The surface this minibinder covers on its target, a DUF4907 domain-containing protein from Bacteroidota, takes in the edge of a beta strand, part of a helix and several loops. The binder starts with its first helix against the target, a strand paired with that edge, and a loop and second helix continuing across the surface.

Target sequence: MKMKISKKKAYVIALLAIVGITAGIYTRHYYRQHEMLKVEIKPFKTGNGWGYNVMVDKKIYIHQETIPAFAGNQSFKSEEDAIKTGNLVIKKMIAGNLLPALSAEEVMGLGIRPTLSAH

Starting binder sequence: MELSDMEKYDLRVKAFGRFIRENNLKDELPPGVEFDEEGDPYPVNLPDPEEVKETRKRLKDKYGADEEIEKIAKELLEEYLSQ

The two are predicted to dock like this:
């Protein structure tokens, strides 16, 4: 009873194994990279209200303590407002803006209003 | 292999940081842009839109930033894929 694999079959099997291992390694690296690049907004309390961090893969990409484009150093009045603004910033980042910017009109469009002087 | 939009953004941020460091251009950035331990830039309070526009125009016109950043990003991607 012969159980010998020909040299050609052994060579083909070895090539397929190498291709399979290489594809597996590449697939794992691709999947890990996509899984690790998770985008989150982490709100935090400031002395006067709320800010947010935009996190990508546990790394801070933007640290925001004040409402963008508003005069003075006004913090967000609520955690919700900080999160809404951070989400708009993420949309700008996904569009490819390396230094994203928000206009006052864009921020006010989220329902966020500047603090008026006491009167 | 196809990169997500956020993966493309991350490569461009790393390329941007390398461009700024290699050309000693930190002073050309708007106030409040900081650098982490890896030398990658991140804003501490976003600049106004006009500040960003002016900075971007200056880096592009004076230092060829768009072309150089894209070149570096391609090099970083090729290094990643060759591992």
């Amino acid at each position: 009873m012969k159980m010998k694999i020909s040299k050609k079959k052994a060579y083909v099997i070895a090539l397929l194994a190498i291709v399979g291992i290489t594809a597996g390694i590449y697939t794992r690296h691709y999947y890990r990279q996509h899984e690790m690049l998770k985008v989150e907004i982490k709100p935090f309390k400031t002395g006067n209200g709320w800010g947010y961090n935009v996190m990508v893969d546990k790394k801070i990409y933007i640290h925001q303590e004040t409402i963008p484009a508003f005069a003075g150093n006004q913090s967000f009045k609520s955690e919700e407002d900080a999160i809404k603004t951070g989400n708009l910033v993420i949309k700008k980042m996904i569009a490819g803006n390396l230094l994203p910017a928000l206009s006052a009109e864009e921020v006010m469009g989220l329902g966020i209003r500047p603090t008026l002087s006491a009167h | 292999m196809e990169l997500s939009d956020m993966e493309k953004y991350d490569l461009r941020v790393k390329a941007f940081g390398r461009f700024i460091r290699e050309n000693n251009l930190k002073d050309e950035l708007p106030p409040g842009v900081e650098f982490d331990e890896e030398g990658d830039p991140y804003p501490v309070n976003l600049p106004d839109p006009e500040e960003v526009k002016e900075t971007r125009k200056r880096l592009k016109d004076k230092y060829g930033a768009d072309e150089e950043i894209e070149k570096i990003a391609k090099e970083l991607l090729e290094e990643y894929l060759s591992q």

All structures and binding effects here are computed estimates, which only experiments could confirm. Each variant is made from the best design so far and compared with it.

Q: Binder L46 sits in a loop, resting against target I62, V89 and P100 while its backbone hydrogen-bonds to Q64. What does L46D do?

A: The predicted effect is strongly negative. The aspartate keeps the backbone bond but trades those three hydrophobic partners for target P68 and a hydrogen bond to the A69 backbone. A charge is probably a poor substitute for leucine in this greasy patch.

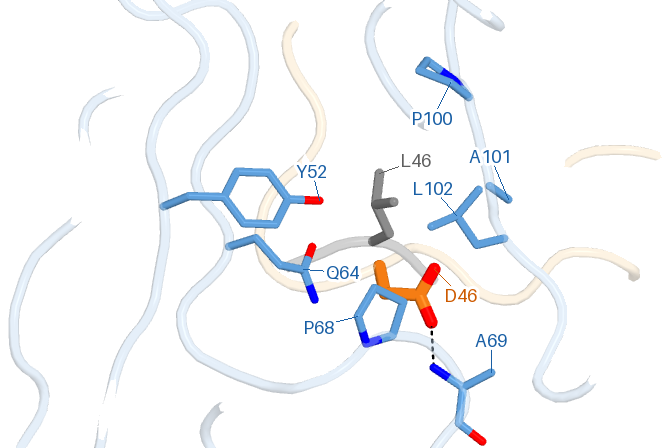
L46D, with the old side chain in gray, the new one in orange and target residues, including Q64, P68 and A69, in blue. The close-ups each come from a single predicted structure, whose polar contacts are dashed; the text counts only contacts that most of the models share.

Q: K14, on the binder's first helix, lies near another positive charge, target K59. How does K14W fare?

A: Here the predicted effect is very negative. The binder cannot be placed reliably on the target, so there are no contacts to explain why.

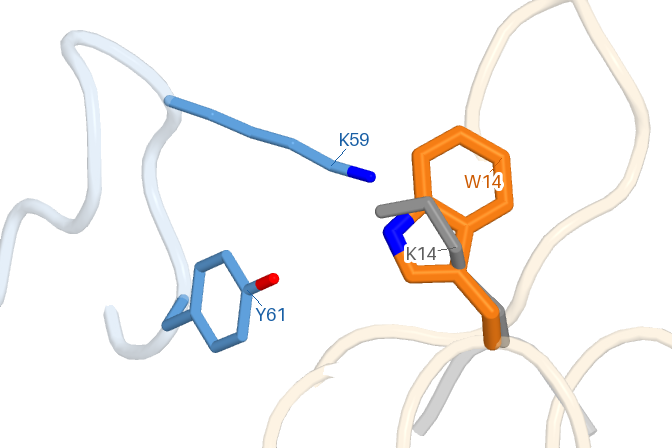
K14W laid onto the earlier design's pose, beside target K59 and Y61.

Q: What if L46Y puts an aromatic ring where leucine meets target I62, V89 and P100?

A: This has a negative predicted effect. Tyrosine lies against target L99, P100 and A101, leaving I62 and V89 behind. The ring may not fit the space that leucine fills.

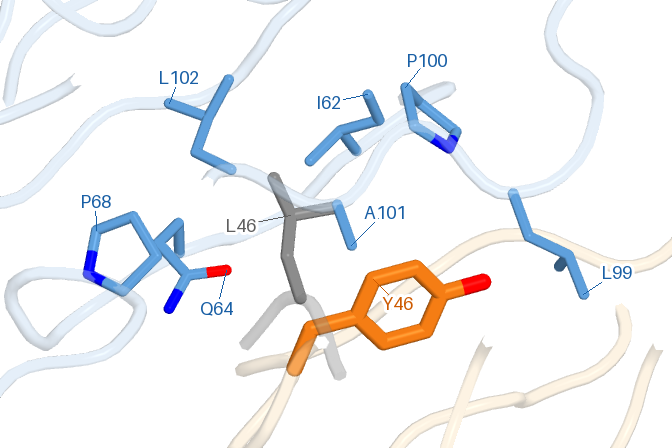
L46Y among target I62, L99, P100 and A101.

Q: P43, in the binder's second strand, touches target I62 and shares a backbone hydrogen bond with H63. What comes of P43F?

A: The predicted effect is strongly positive, and the mutation is kept. Phenylalanine retains both contacts, reaches target L99 and P100, and adds a backbone bond to Y61. Unlike proline, it has a backbone NH to donate, so fuller strand pairing and extra packing probably both help in this design.

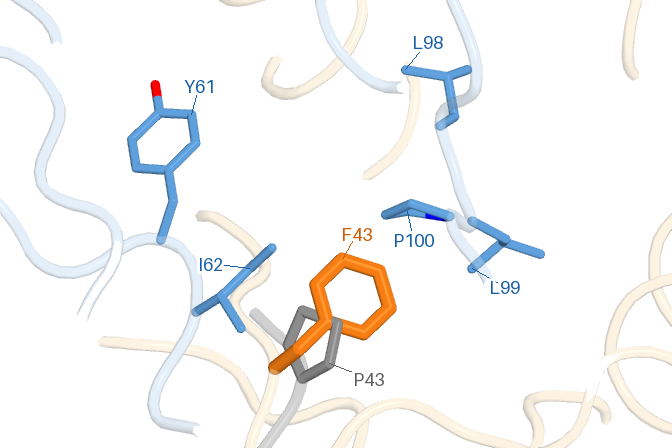
P43F with target Y61, I62, L99 and P100.

Q: R56, on the binder's second helix, only grazes target L99. What happens with R56K?

A: The predicted effect is neutral, and R56 stays. Lysine keeps the charge and settles against target L99, while binder L46 loses touch with target P100. These small changes may cancel.

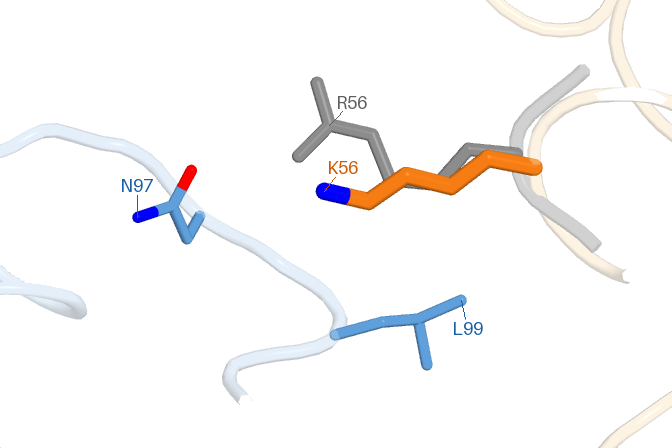
R56K near target N97 and L99.

Q: Binder F43 contacts target I62, L99 and P100. What does removing its side chain with F43G do?

A: It has a negative predicted effect. Glycine keeps the backbone bonds to target Y61 and H63 but none of the packing, which suggests that strand pairing alone is not enough. Its flexibility may also loosen the strand.

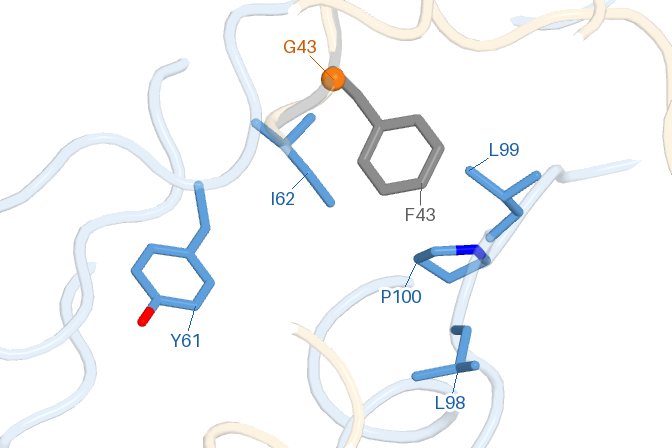
F43G with target Y61, I62, L99 and P100.

Q: The binder's loop residue P47 brushes target P100 and A101. How does P47V compare?

A: Predicted binding is essentially unchanged, so proline remains. Valine makes only glancing contact with target A101, and neither side chain seems to contribute much to the interface.

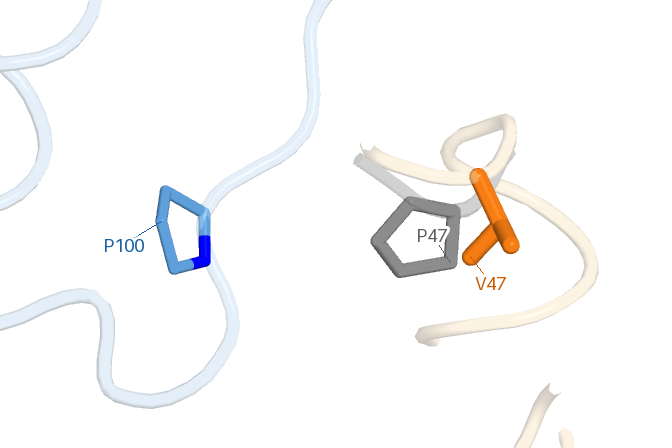
P47V beside target P100.

Q: F35 and P41, on the binder's first and second strands, have no consistent target contact. What do F35L and P41I do together?

A: Their predicted effect is positive, and both are carried forward. L35 still has no steady partner, and I41 just skims target Y61. Nearby, binder Y9 and F43 gain contacts with Y61, though binder D10 loses its hydrogen bond to it. The benefit may come indirectly from how the strands settle, and it cannot be assigned to either mutation alone.

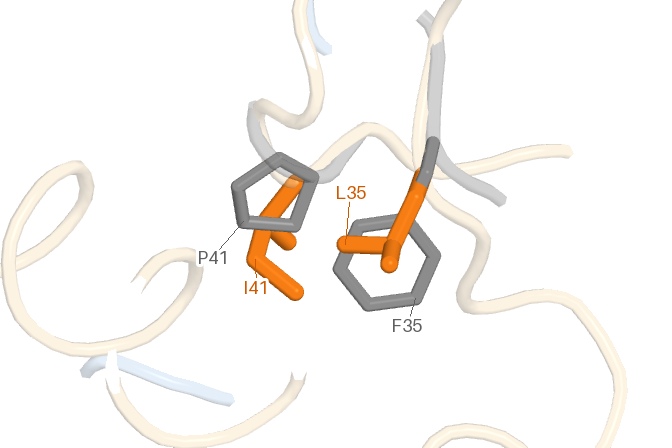
P41I and F35L, with no target residue close enough to be drawn.

Q: Binder N45 makes hydrogen bonds along target H63 to T66, and I69, on the binder's third helix, leans on target L98. What about N45R with I69P?

A: The pair's predicted effect is negative. Arginine loses the hydrogen-bond network, and proline hardly reaches L98. The long arginine may not fit where a compact amide does, and proline may disturb its helix; either could be responsible.

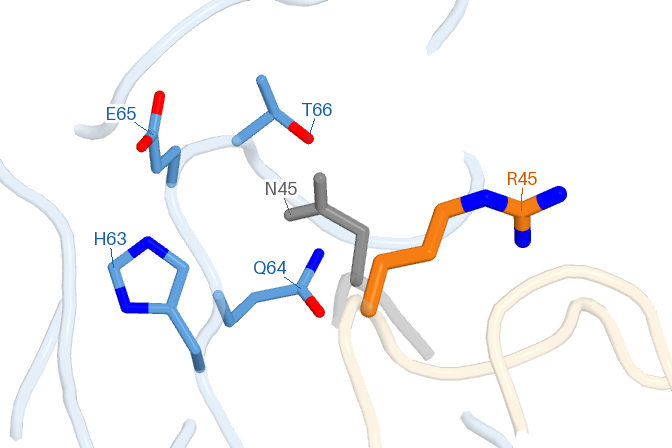
N45R alongside target H63, Q64, E65 and T66.

Q: Binder R56 still lightly touches target L99. What does R56K do now that L35 and I41 are present?

A: Again the predicted effect is neutral, and the mutation is left out. Lysine makes fuller contact with L99, apparently to little advantage.

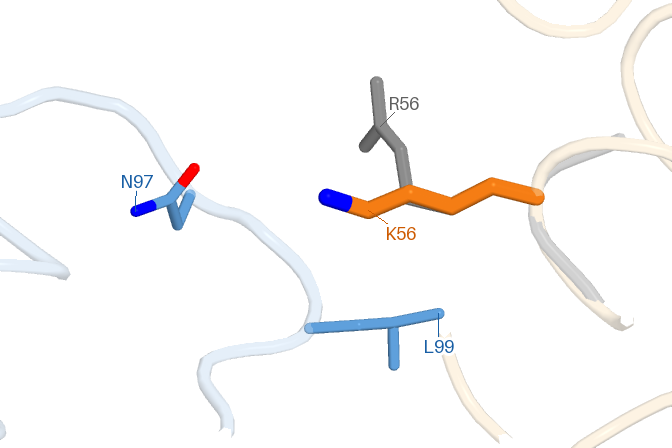
R56K with target N97 and L99.

Q: Binder F43 now lies against target Y61, I62, L99 and P100. What happens when F43P restores the original residue?

A: The predicted effect is about neutral, and F43 is retained. Proline keeps only the contact with target I62 and the backbone bond to H63, but binder D10 and K14 gain hydrogen bonds to target Y61, which may compensate. Phenylalanine's earlier advantage seems to depend on the surrounding sequence, which now includes L35 and I41.

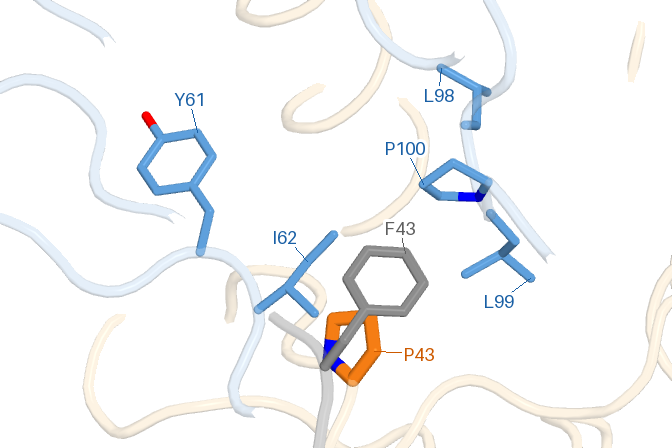
F43P with target Y61, I62, L99 and P100.

Q: Y9, on the binder's first helix, touches target Y61, M93 and G96 through L98, hydrogen-bonding to Y61 and the N97 backbone. How does Y9A turn out?

A: Its predicted effect is negative. Alanine touches only target I94. A methyl group is probably too small to bridge the target's strand, helix and loop as tyrosine does.

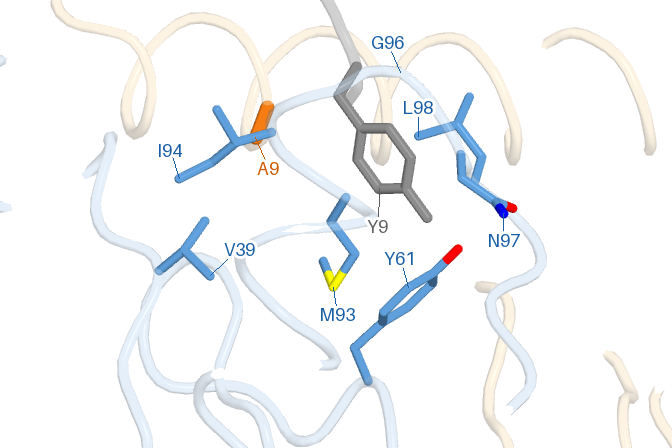
Y9A among target Y61, M93, I94, N97 and L98.

Q: D48, in the binder loop, sits at the fringe of target A69 and A101. What follows from D48I?

A: The predicted effect is positive, making this the best design so far. Isoleucine nestles against target A69, whose methyl group likely suits a nonpolar neighbor better than a carboxylate. Contacts also shift along the binder's first helix, where D10 takes over from Y9 in bonding to target Y61.

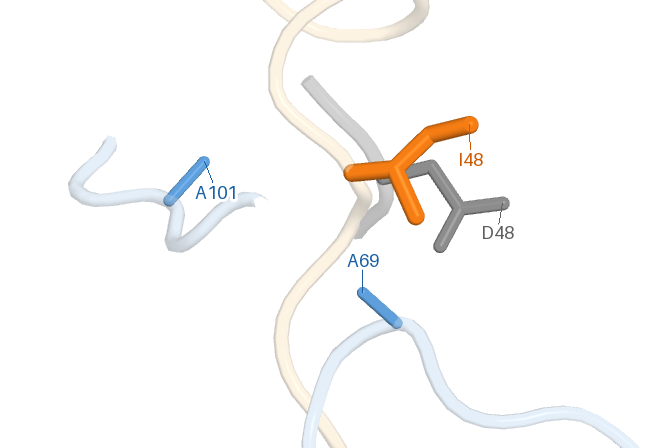
D48I next to target A69 and A101.

Q: Binder R12, in the first helix, grazes target L98, and binder V44, in the second strand, grazes target H63. What do R12E and V44E bring?

A: Together they have a neutral predicted effect, and neither is kept. E12 rests on target L98, while E44 comes near the like charge of target E65. A packing gain may offset repulsion, or both may matter little.

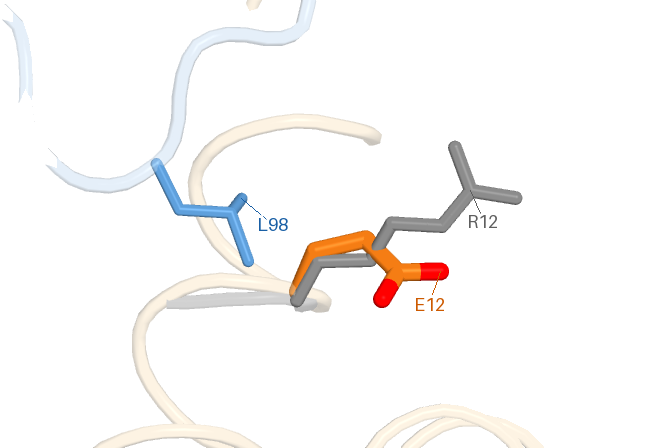
R12E beside target L98.

Q: D10, on the binder's first helix, contacts target L37 and hydrogen-bonds to Y61. What is the result of D10A?

A: The predicted effect is negative. Alanine keeps L37 but loses Y61. Binder Y9 picks up a hydrogen bond to that tyrosine while giving up its bond to the target L98 backbone, suggesting that aspartate helps this design hold both sites at once.

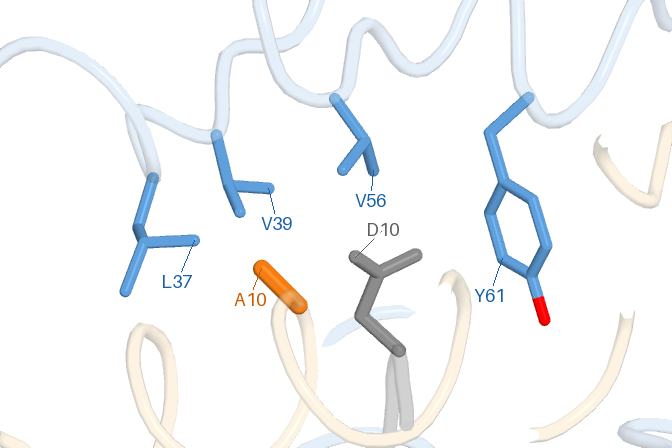
D10A with target L37, V39, V56 and Y61.

Q: Binder D40, in the second strand, forms a salt bridge with target K59, while binder D61, in the second helix, has no steady target contact. How do D40N and D61E fare?

A: The predicted effect is negligible, and both aspartates stay. N40 loses the salt bridge, and E61 finds no partner. Binder D36 and E38 still pair with target K59, which may make a third acid dispensable.

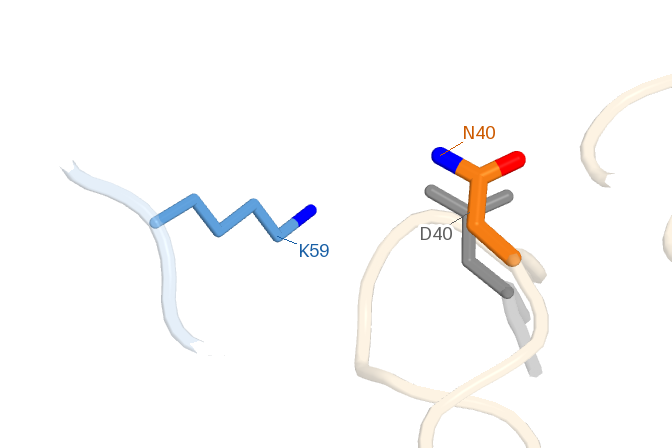
D40N near target K59.

Q: Binder Y9 now rests on target M93, N97 and L98, with a hydrogen bond to the L98 backbone. What does Y9N change?

A: The predicted effect is large and negative. Asparagine touches target L98 and bonds to the G96 backbone, but the binder shifts and its D10 loses hold of target Y61. As with alanine, the likely problem is the missing bulk of the ring.

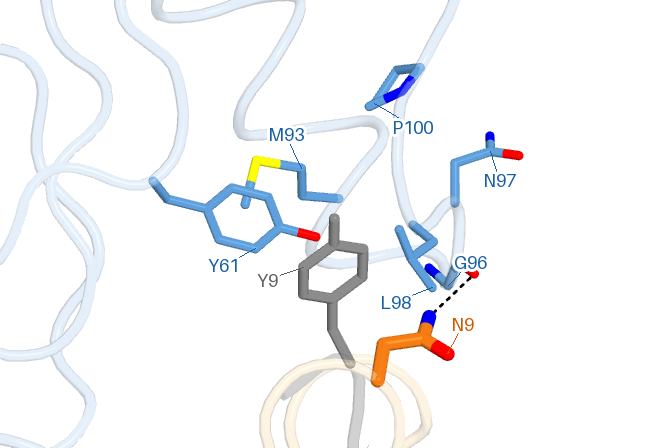
Y9N among target Y61, M93, G96 and L98.

Q: Binder E7, in the first helix, lies against target L37, and binder I48 against target A69. What happens with E7F and I48L?

A: In combination, their predicted effect is negative. F7 contacts target E35 instead of L37, while L48 keeps A69. An acidic neighbor may offer the ring little, but leucine's different shape could also contribute.

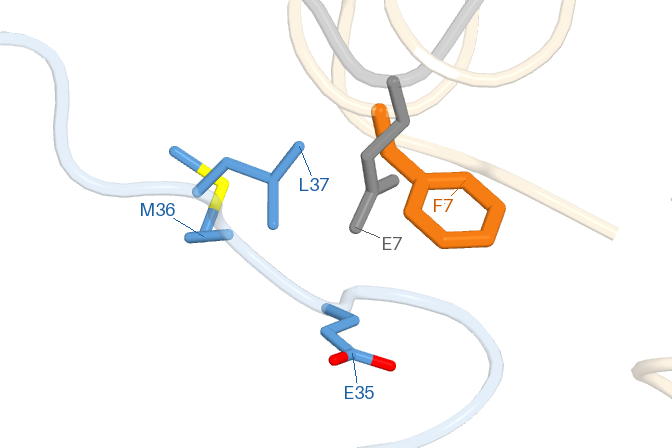
E7F beside target E35, M36 and L37.

Q: Binder I41 now makes only faint contact with target L99. What does I41N do?

A: A strongly negative effect is predicted, with no dependable placement of the binder. So slight a contact does not explain this. Isoleucine, which favors strands, may instead support the binder's own structure.

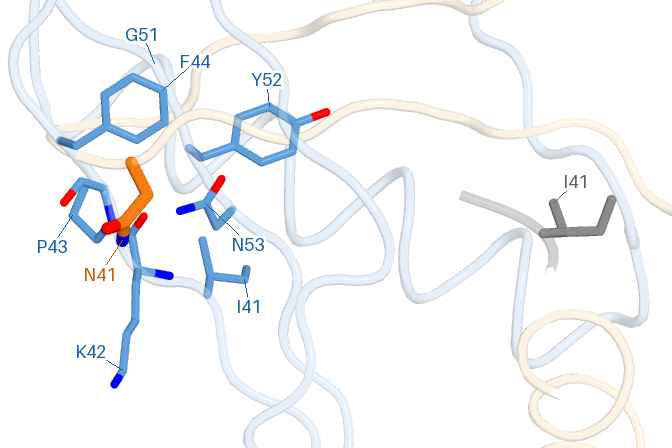
Binder I41N laid onto the earlier design's pose, with target residues including K42, F44 and Y52.

The best design overall carries F35L, P41I, P43F and D48I. Their combined predicted effect relative to the start is strongly positive, and the interface is modelled with confidence.

Final binder sequence: MELSDMEKYDLRVKAFGRFIRENNLKDELPPGVELDEEGDIYFVNLPIPEEVKETRKRLKDKYGADEEIEKIAKELLEEYLSQ

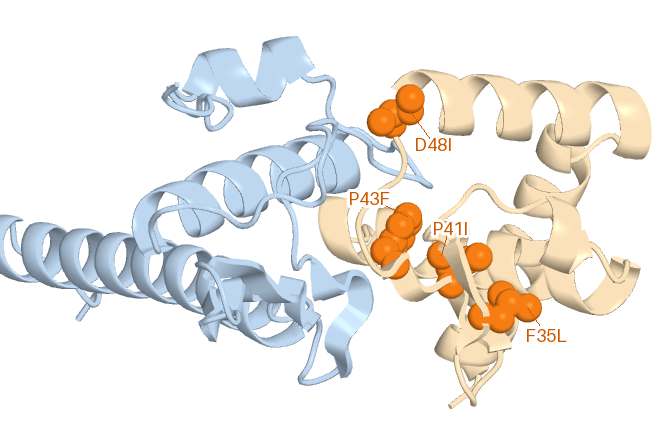
The final complex, with the target in pale blue, the binder in pale orange and side chains that differ from the start as orange spheres.

For this target, the predictions favor a binder strand that pairs with target Y61 and H63, with nonpolar packing around it. Phenylalanine at binder position 43 supplies both, although proline does about as well once L35 and I41 are present. In the following binder loop, they favor N45 for hydrogen bonds, leucine at 46 against target I62 and V89, and isoleucine at 48 against target A69. On the first helix, they favor a large aromatic residue at 9 to cover target M93 and L98, and aspartate at 10 to bond with target Y61. Acidic side chains surround target K59, though the one at binder position 40 appears optional.

The binder changes to avoid, by the same predictions, are small residues at 9, alanine at 10, tryptophan at 14, glycine at 43, and aspartate or tyrosine at 46. Asparagine is also disfavored at 41, where isoleucine is preferred even though it hardly meets the target.